Biochemist: What surface does this 66-residue minibinder cover on its target, a gamma carbonic anhydrase family protein from Actinomycetota?

The target: MLIPFYEIAPQVSSQAFLAEGCMLIGNVKVGPNANIWFNAVLRGDRGEIAIGDFSSIQDCCVLHGPVTVGSHVIVGHAAVLHGATIEDNCVIGMNAVVLDNAVIGHGSVVAAGAVVPQGMQVPPHSMVAGVPAKTVKELPAENEEVFKKMASDYFEFARPHMGAQS

The starting binder: HVHLTPEEEQRLMAMLEIMMDVFQMLGGEPARRAFEEMLEKSKAVADPSPEMQALIREAEEVLASN

Predicted complex (target, then binder):
Amino acid sequence: MLIPFYEIAPQVSSQAFLAEGCMLIGNVKVGPNANIWFNAVLRGDRGEIAIGDFSSIQDCCVLHGPVTVGSHVIVGHAAVLHGATIEDNCVIGMNAVVLDNAVIGHGSVVAAGAVVPQGMQVPPHSMVAGVPAKTVKELPAENEEVFKKMASDYFEFARPHMGAQS
Amino acid sequence: HVHLTPEEEQRLMAMLEIMMDVFQMLGGEPARRAFEEMLEKSKAVADPSPEMQALIREAEEVLASN
């Protein structure tokens, strides 16, 4: 469902997939081939939410702006992004929390259930884990291309749902 | 089979370990497929180290239990 906040309505590419039950409010921009899954809530009433190309916002995620999600990002089930920046080709594990002004550098992984504290700057090609999250390893740069391909494959999973809803 | 230098083998092992972790962190078919593809690439290595053999077995166990 697309809900205006004051005079600002969500702007969603015709090439994007929005699953049933998702709620987009106010200043939300969704790029082509992005896929927003069941019961996700994107609340752009405090600041802009931008979702880049081929990025997947999975079931029951909560985003409260300002939030930038780059291209080819996978945000796992029930994750919370509150005031965060996620650069391209990242994986955000299920039930992870990324807090205000944190930046997840491109090609990085936030482990399932981790809490990335406010203002934490995660370098590219890093894995962070725990509560509070800490860097636990550096990732081979080659993994970034695997993450990118994996994100593209999530859009292919949207195709059957797009046909079933039309 | 593919012959790797020790350095190339260590890099492939790191990549397999990461894809195993990502599959466990996300679930779902695209993550499973990416992990399976990395495992098949790893299994094609000729004369793998004992460490790599152990990692391959661990990866197979993760797939079998999920």

Structural biologist: Two binder helices cover one face of a target helix, from Glu142 to Phe157, along with neighbouring strands and loops. The patch is largely hydrophobic but includes several charged residues. All structures and outcomes here are computed predictions, plausible but unconfirmed by measurement.

Biochemist: Each step is compared with the baseline, the best design so far. What does R11K do in the binder's first helix?

Structural biologist: Arg11 forms a salt bridge with target Glu142. Predicted affinity is essentially unchanged, so the baseline stays. Lysine keeps the bridge, suggesting that either positive side chain serves.

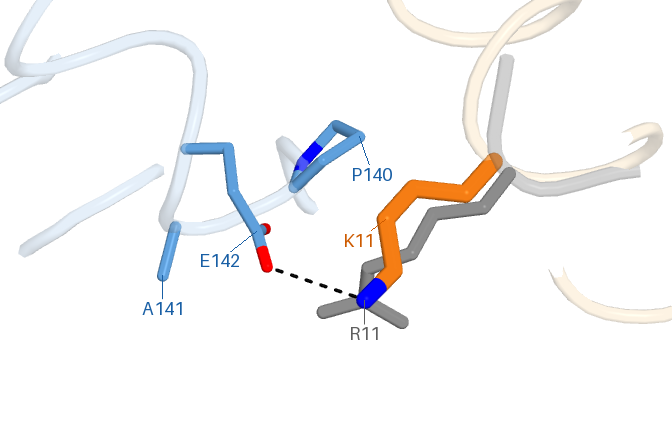
R11K is shown with the old side chain gray, the new one orange, and target Pro140, Ala141 and Glu142 blue. The close-ups each come from a single predicted structure, whose polar contacts are dashed; some don't hold up in repeat predictions, and the text doesn't count them.

Biochemist: And Q24L, further along that helix?

Structural biologist: Gln24 only grazes target Met94. The modelled interaction holds steady, and the change is not kept. Leucine makes equally little contact, probably too little for its hydrophobicity to count.

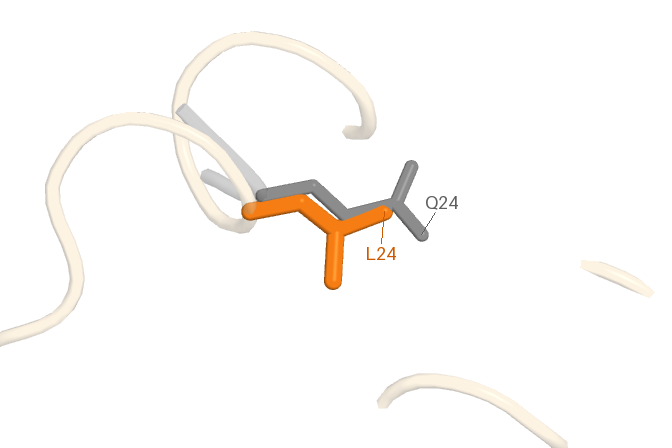
Q24L is shown with no target residue near enough to draw.

Biochemist: What about L26F?

Structural biologist: Leu26, ending the first helix, rests against target Ile74 and Val91. Predicted affinity decreases sharply. The model cannot place the binder reliably; the ring may be too bulky for this site.

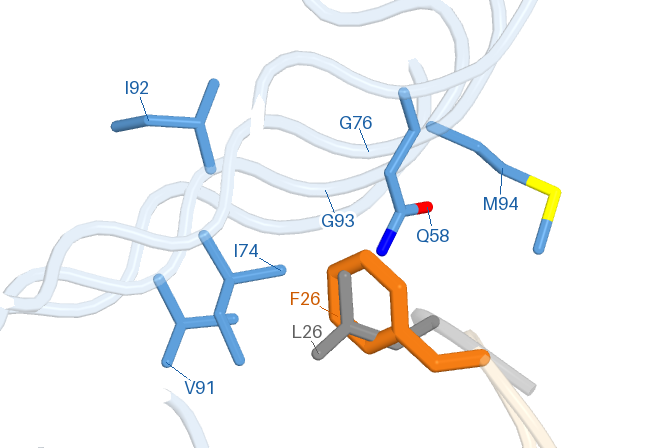
L26F is shown near target Ile74, Val91 and Met94.

Biochemist: What does reversing a charge with D21K do?

Structural biologist: Asp21, in the first helix, forms a salt bridge with target Lys137. The modelled interaction gets weaker. The new lysine reaches target Met127 but sits near Lys137, so repulsion likely replaces attraction.

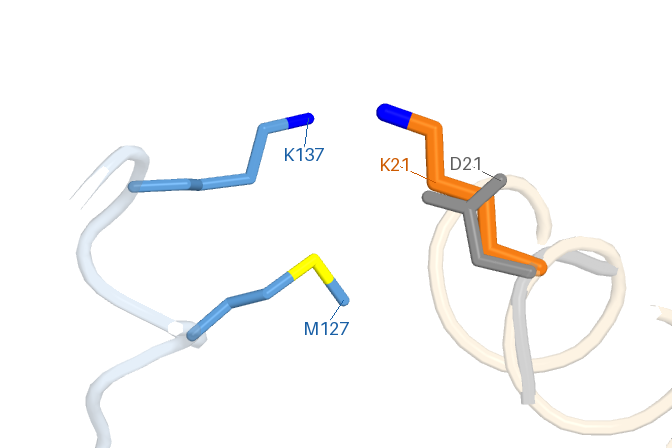
D21K is shown with target Met127 and Lys137.

Biochemist: And P30F, in the second helix?

Structural biologist: Pro30 lies against target Asp153, Tyr154 and Phe157. This variant is far less likely to bind, by the model. No dependable arrangement emerges, perhaps because a large ring cannot fit where compact proline does.

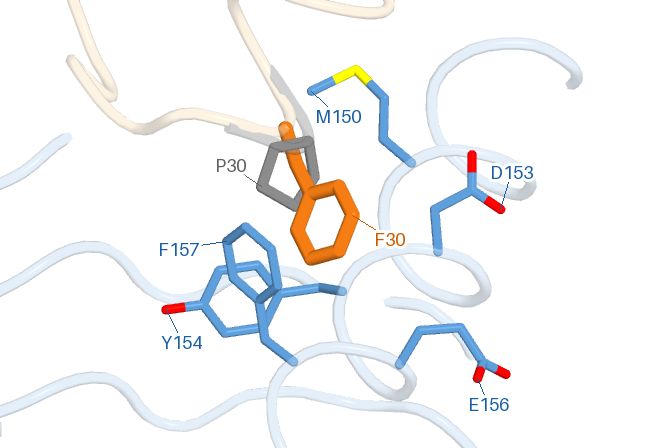
P30F is shown beside target Asp153, Tyr154 and Phe157.

Biochemist: How do R11K, M20K, E29P and A31P fare together?

Structural biologist: Arg11 pairs with target Glu142, and Met20 has no lasting contact. Early in the second helix, Glu29 touches target Phe157, while Ala31 skims Met150 and Tyr154. Predicted affinity increases, and all four changes enter the baseline.

Lys11 keeps the bridge and adds target Pro140, Lys20 stays uninvolved, Pro29 retains Phe157, and Pro31 settles against Met150 and Tyr154. Binder Glu37 gains a bridge to target Lys149, though binder Val22 loses some hydrophobic contacts. Prolines may stiffen the start of the helix, but no single change can be credited.

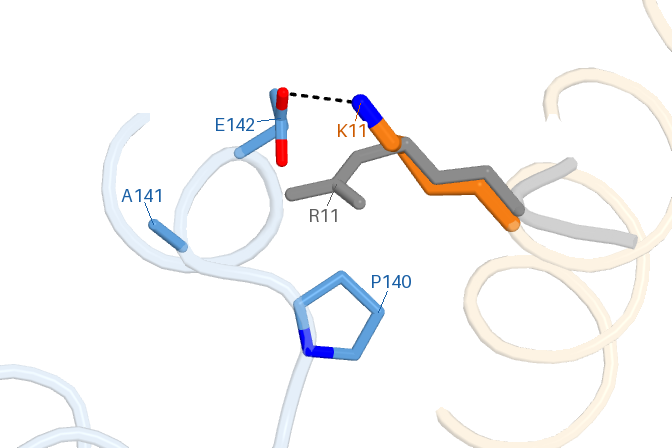
R11K, one change in this step, is shown with target Pro140, Ala141 and Glu142.

Biochemist: What about A14I, I18F, V22I and E37L?

Structural biologist: Ala14 touches target Pro140; Ile18 meets Lys137, Leu139, Asn143 and Phe147; Val22 meets Met150; and Glu37 pairs with Lys149. The modelled interaction gets much weaker. With no trustworthy placement, crowding from three larger side chains and loss of the bridge are only possible explanations.

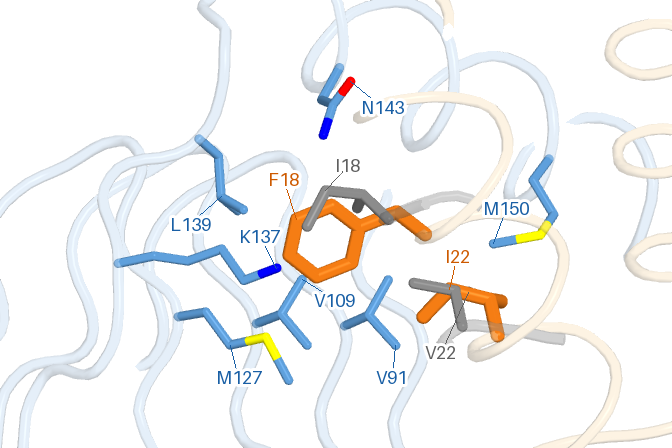
I18F and V22I are shown near target Lys137, Leu139, Asn143 and Met150.

Biochemist: And P31L alone?

Structural biologist: Pro31 sits against target Met150 and Tyr154. Predicted affinity decreases greatly. The binder's position becomes uncertain; leucine may need more room than the target leaves here.

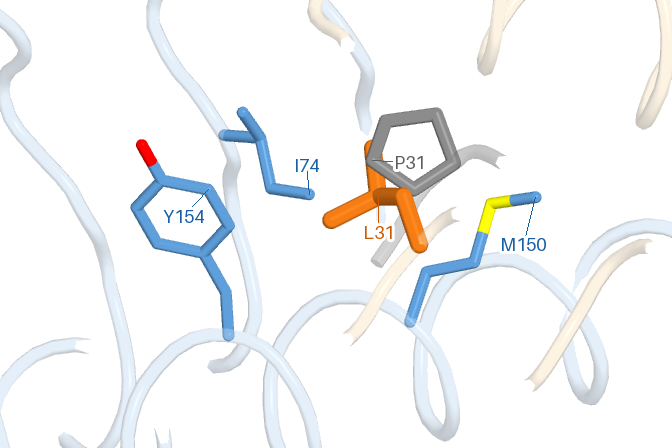
P31L is shown with target Ile74, Met150 and Tyr154.

Biochemist: What happens with I18V?

Structural biologist: Ile18 contacts target Lys137, Leu139, Asn143 and Phe147 from the first helix. The modelled interaction gets stronger, making this the baseline. Valine keeps all but Lys137. Binder Met15 gains a backbone hydrogen bond with target Asn143, Val22 regains Phe147, and Arg33 adds a bridge to Glu156, while Lys11 leaves Pro140. Being one carbon smaller may let valine seat the helix better.

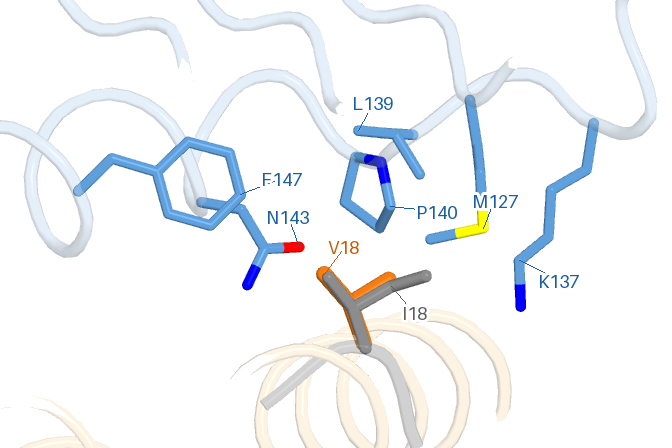
I18V is shown among target Lys137, Leu139, Asn143 and Phe147.

Biochemist: And R33Y, in the second helix?

Structural biologist: Arg33 bridges to target Asp153 and Glu156, though it also lies near the positive Lys149. By the model, the variant is less likely to bind. Tyrosine finds no stable contact, and binder Met15 loses its hydrogen bond. The acidic pair probably favors a positive partner.

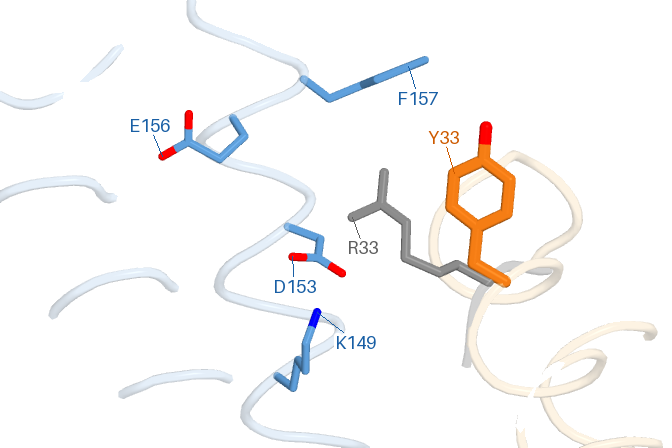
R33Y is shown with target Lys149, Asp153 and Glu156.

Biochemist: What does A14L do?

Structural biologist: Ala14, in the first helix, touches target Pro140. Predicted affinity stays about level, and alanine remains. Leucine touches the same proline without finding new partners, while binder Arg33 loses its bridge to target Glu156.

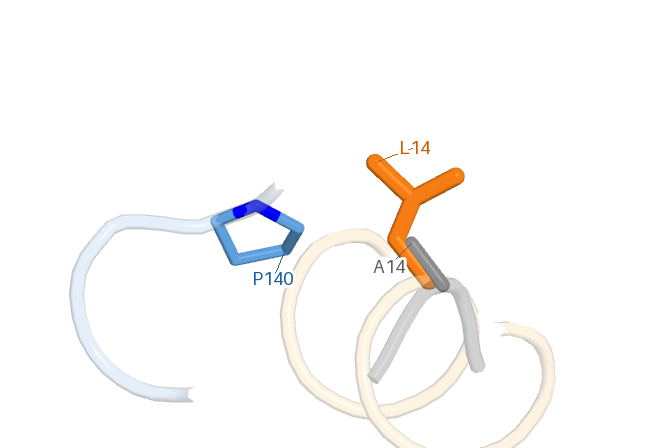
A14L is shown beside target Pro140.

Biochemist: How about M15S, M19L, D21V and P31W?

Structural biologist: Met15 covers target Pro140, Glu142 and Asn143; Met19 covers Val146 and Phe147; Asp21 pairs with Lys137; and Pro31 meets Met150 and Tyr154. There is a large decrease in predicted affinity. The model settles on no clear complex. Lost packing, a lost charge pair or tryptophan's bulk could each contribute.

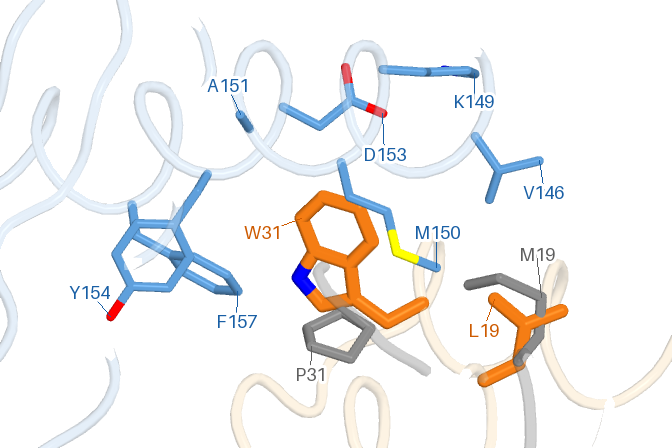
P31W and M19L are shown near target Val146, Met150 and Tyr154.

Biochemist: And K11R, M15Q, V18I and P31R?

Structural biologist: Lys11 pairs with target Glu142, Met15 and Val18 share Asn143 and the nearby loop, and Pro31 meets Met150 and Tyr154. Binding becomes much less likely, by the model. No reliable contacts can be read. Undoing I18V and putting a long side chain at 31 are plausible causes, given the earlier single changes.

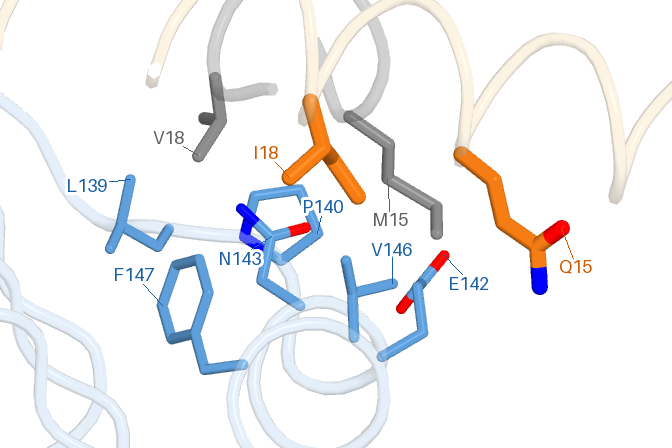
V18I and M15Q are shown with target Leu139, Pro140, Asn143 and Phe147.

Biochemist: How does A34I fare?

Structural biologist: Ala34, in the second helix, rests on target Met150. Predicted affinity decreases, so alanine stays. Isoleucine still touches Met150, and binder Met25 gains target Ala112 and a backbone hydrogen bond with Met94. However, binder Met15 loses its hydrogen bond to target Asn143, and Arg33 its bridge to Glu156. The larger, branched side chain may nudge the binder into a poorer fit.

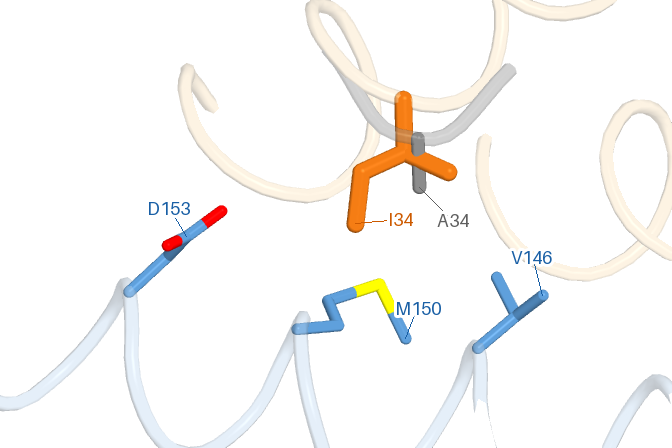
A34I is shown with target Val146, Met150 and Asp153.

Biochemist: What about A14L, M15Y, P30I and E37D?

Structural biologist: Ala14 and Met15 share target Pro140, with Met15 also on Glu142 and Asn143. Pro30 meets Asp153, Tyr154 and Phe157, while Glu37 now only brushes Lys149. The modelled interaction gets far weaker, leaving the binder without a convincing position. Since A14L alone is neutral, the cause probably involves the other changes.

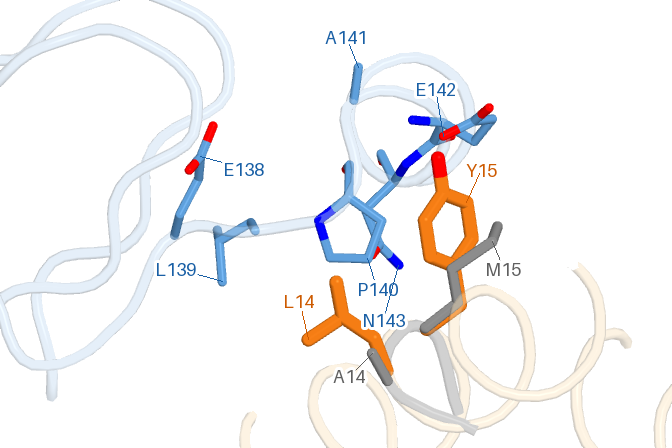
M15Y and A14L are laid onto the baseline pose near target Pro140, Glu142 and Asn143.

Biochemist: What does D21E do?

Structural biologist: Asp21 pairs with target Lys137. Predicted affinity increases, and glutamate joins the baseline. It keeps the salt bridge and also reaches target Met127. Lysine reaches Met127 too, yet fares worse, so the gain likely needs both length and negative charge.

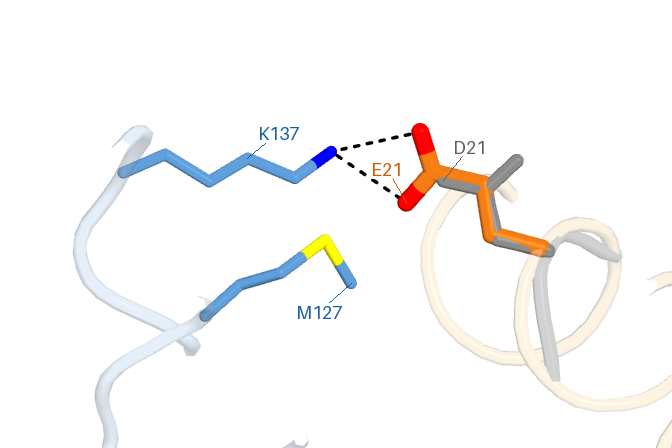
D21E is shown with target Met127 and Lys137.

Biochemist: And K11H, E17Q, P29I and A34K?

Structural biologist: Lys11 pairs with target Glu142, Glu17 grazes Lys137, Pro29 touches Phe157, and Ala34 rests on Met150. Predicted affinity decreases steeply. The complex is too uncertain to show why, though mostly neutral histidine would be a poor partner for Glu142, and lysine may crowd Met150.

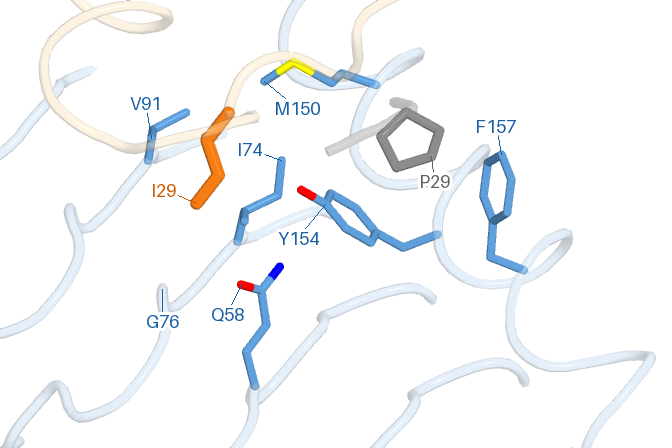
P29I is laid onto the baseline pose near target Met150, Tyr154 and Phe157.

Biochemist: What happens with P31A?

Structural biologist: Pro31 contacts target Met150 and Tyr154. The modelled interaction is about as strong as before, so proline stays. Alanine only skims those residues, while binder Val22 gains target Val109, and binder Met25 gains Ala112 and a backbone hydrogen bond with Met94. Compactness seems to matter more here than the proline ring itself.

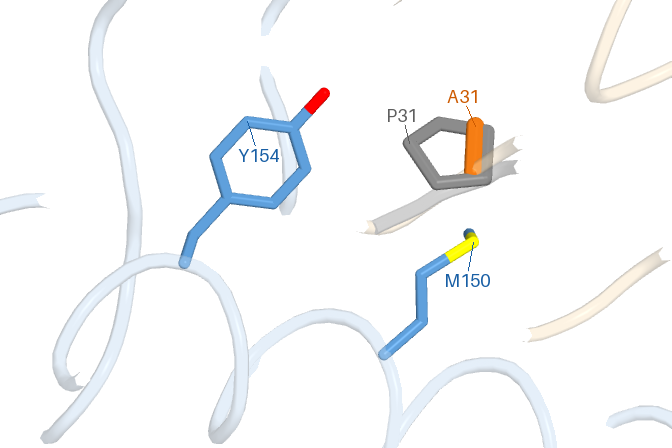
P31A is shown beside target Met150 and Tyr154.

Biochemist: How about V18T, M19A, A34H and V45A?

Structural biologist: Val18 meets target Leu139, Asn143 and Phe147; Met19 covers Val146 and Phe147; and Ala34 touches Met150. Val45, in a binder loop, has no regular partner. This variant is far less likely to bind, by the model. Thr18 loses Leu139, neither new alanine holds a contact, and Met15 loses its hydrogen bond. His34 adds target Lys149 and a hydrogen bond to Asp153, but lost hydrophobic packing may outweigh that.

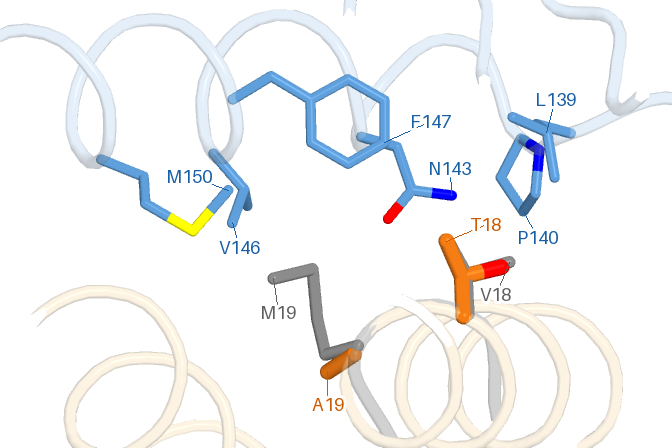
V18T and M19A are shown near target Leu139, Asn143, Val146 and Phe147.

Biochemist: Which design comes out best overall?

Structural biologist: The one carrying R11K, I18V, M20K, D21E, E29P and A31P. Its predicted affinity is far above that of the start, and its interface is modelled with confidence.

Its sequence: HVHLTPEEEQKLMAMLEVMKEVFQMLGGPPPRRAFEEMLEKSKAVADPSPEMQALIREAEEVLASN

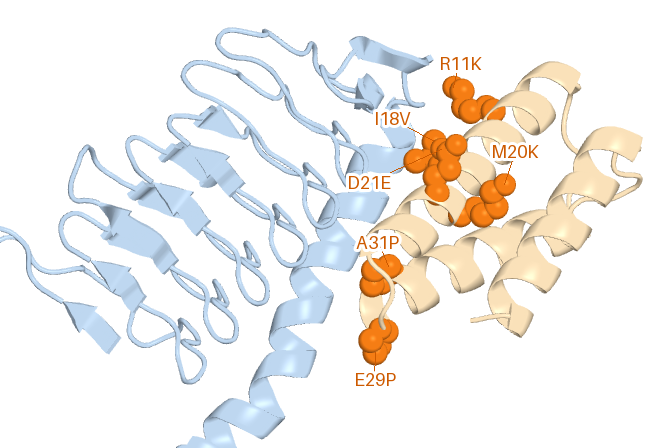
The whole complex is shown with the target pale blue, the binder pale orange, and side chains that differ from the start as orange spheres.

Biochemist: So what does this target want from a binder?

Structural biologist: The predictions favor a hydrophobic face on the first helix. Binder Met15, Val18, Met19 and Val22 follow the target from Leu139 to Met150, while Met25 and Leu26 cover the adjacent strand and loops. Valine is preferred to isoleucine at 18, and leucine to phenylalanine at 26.

On the second helix, they favor compact residues against target Met150 and Tyr154: proline at 30, proline or alanine at 31, and alanine at 34. Charges should complement the target's, with lysine or arginine at 11 for Glu142, glutamate at 21 for Lys137, and arginine at 33 for Asp153 and Glu156.

Leucine at 14 or 24 brings no predicted gain. The model argues against added bulk at 26, 30, 31 or 34, a positive charge at 21, and giving up the positive charge at 33.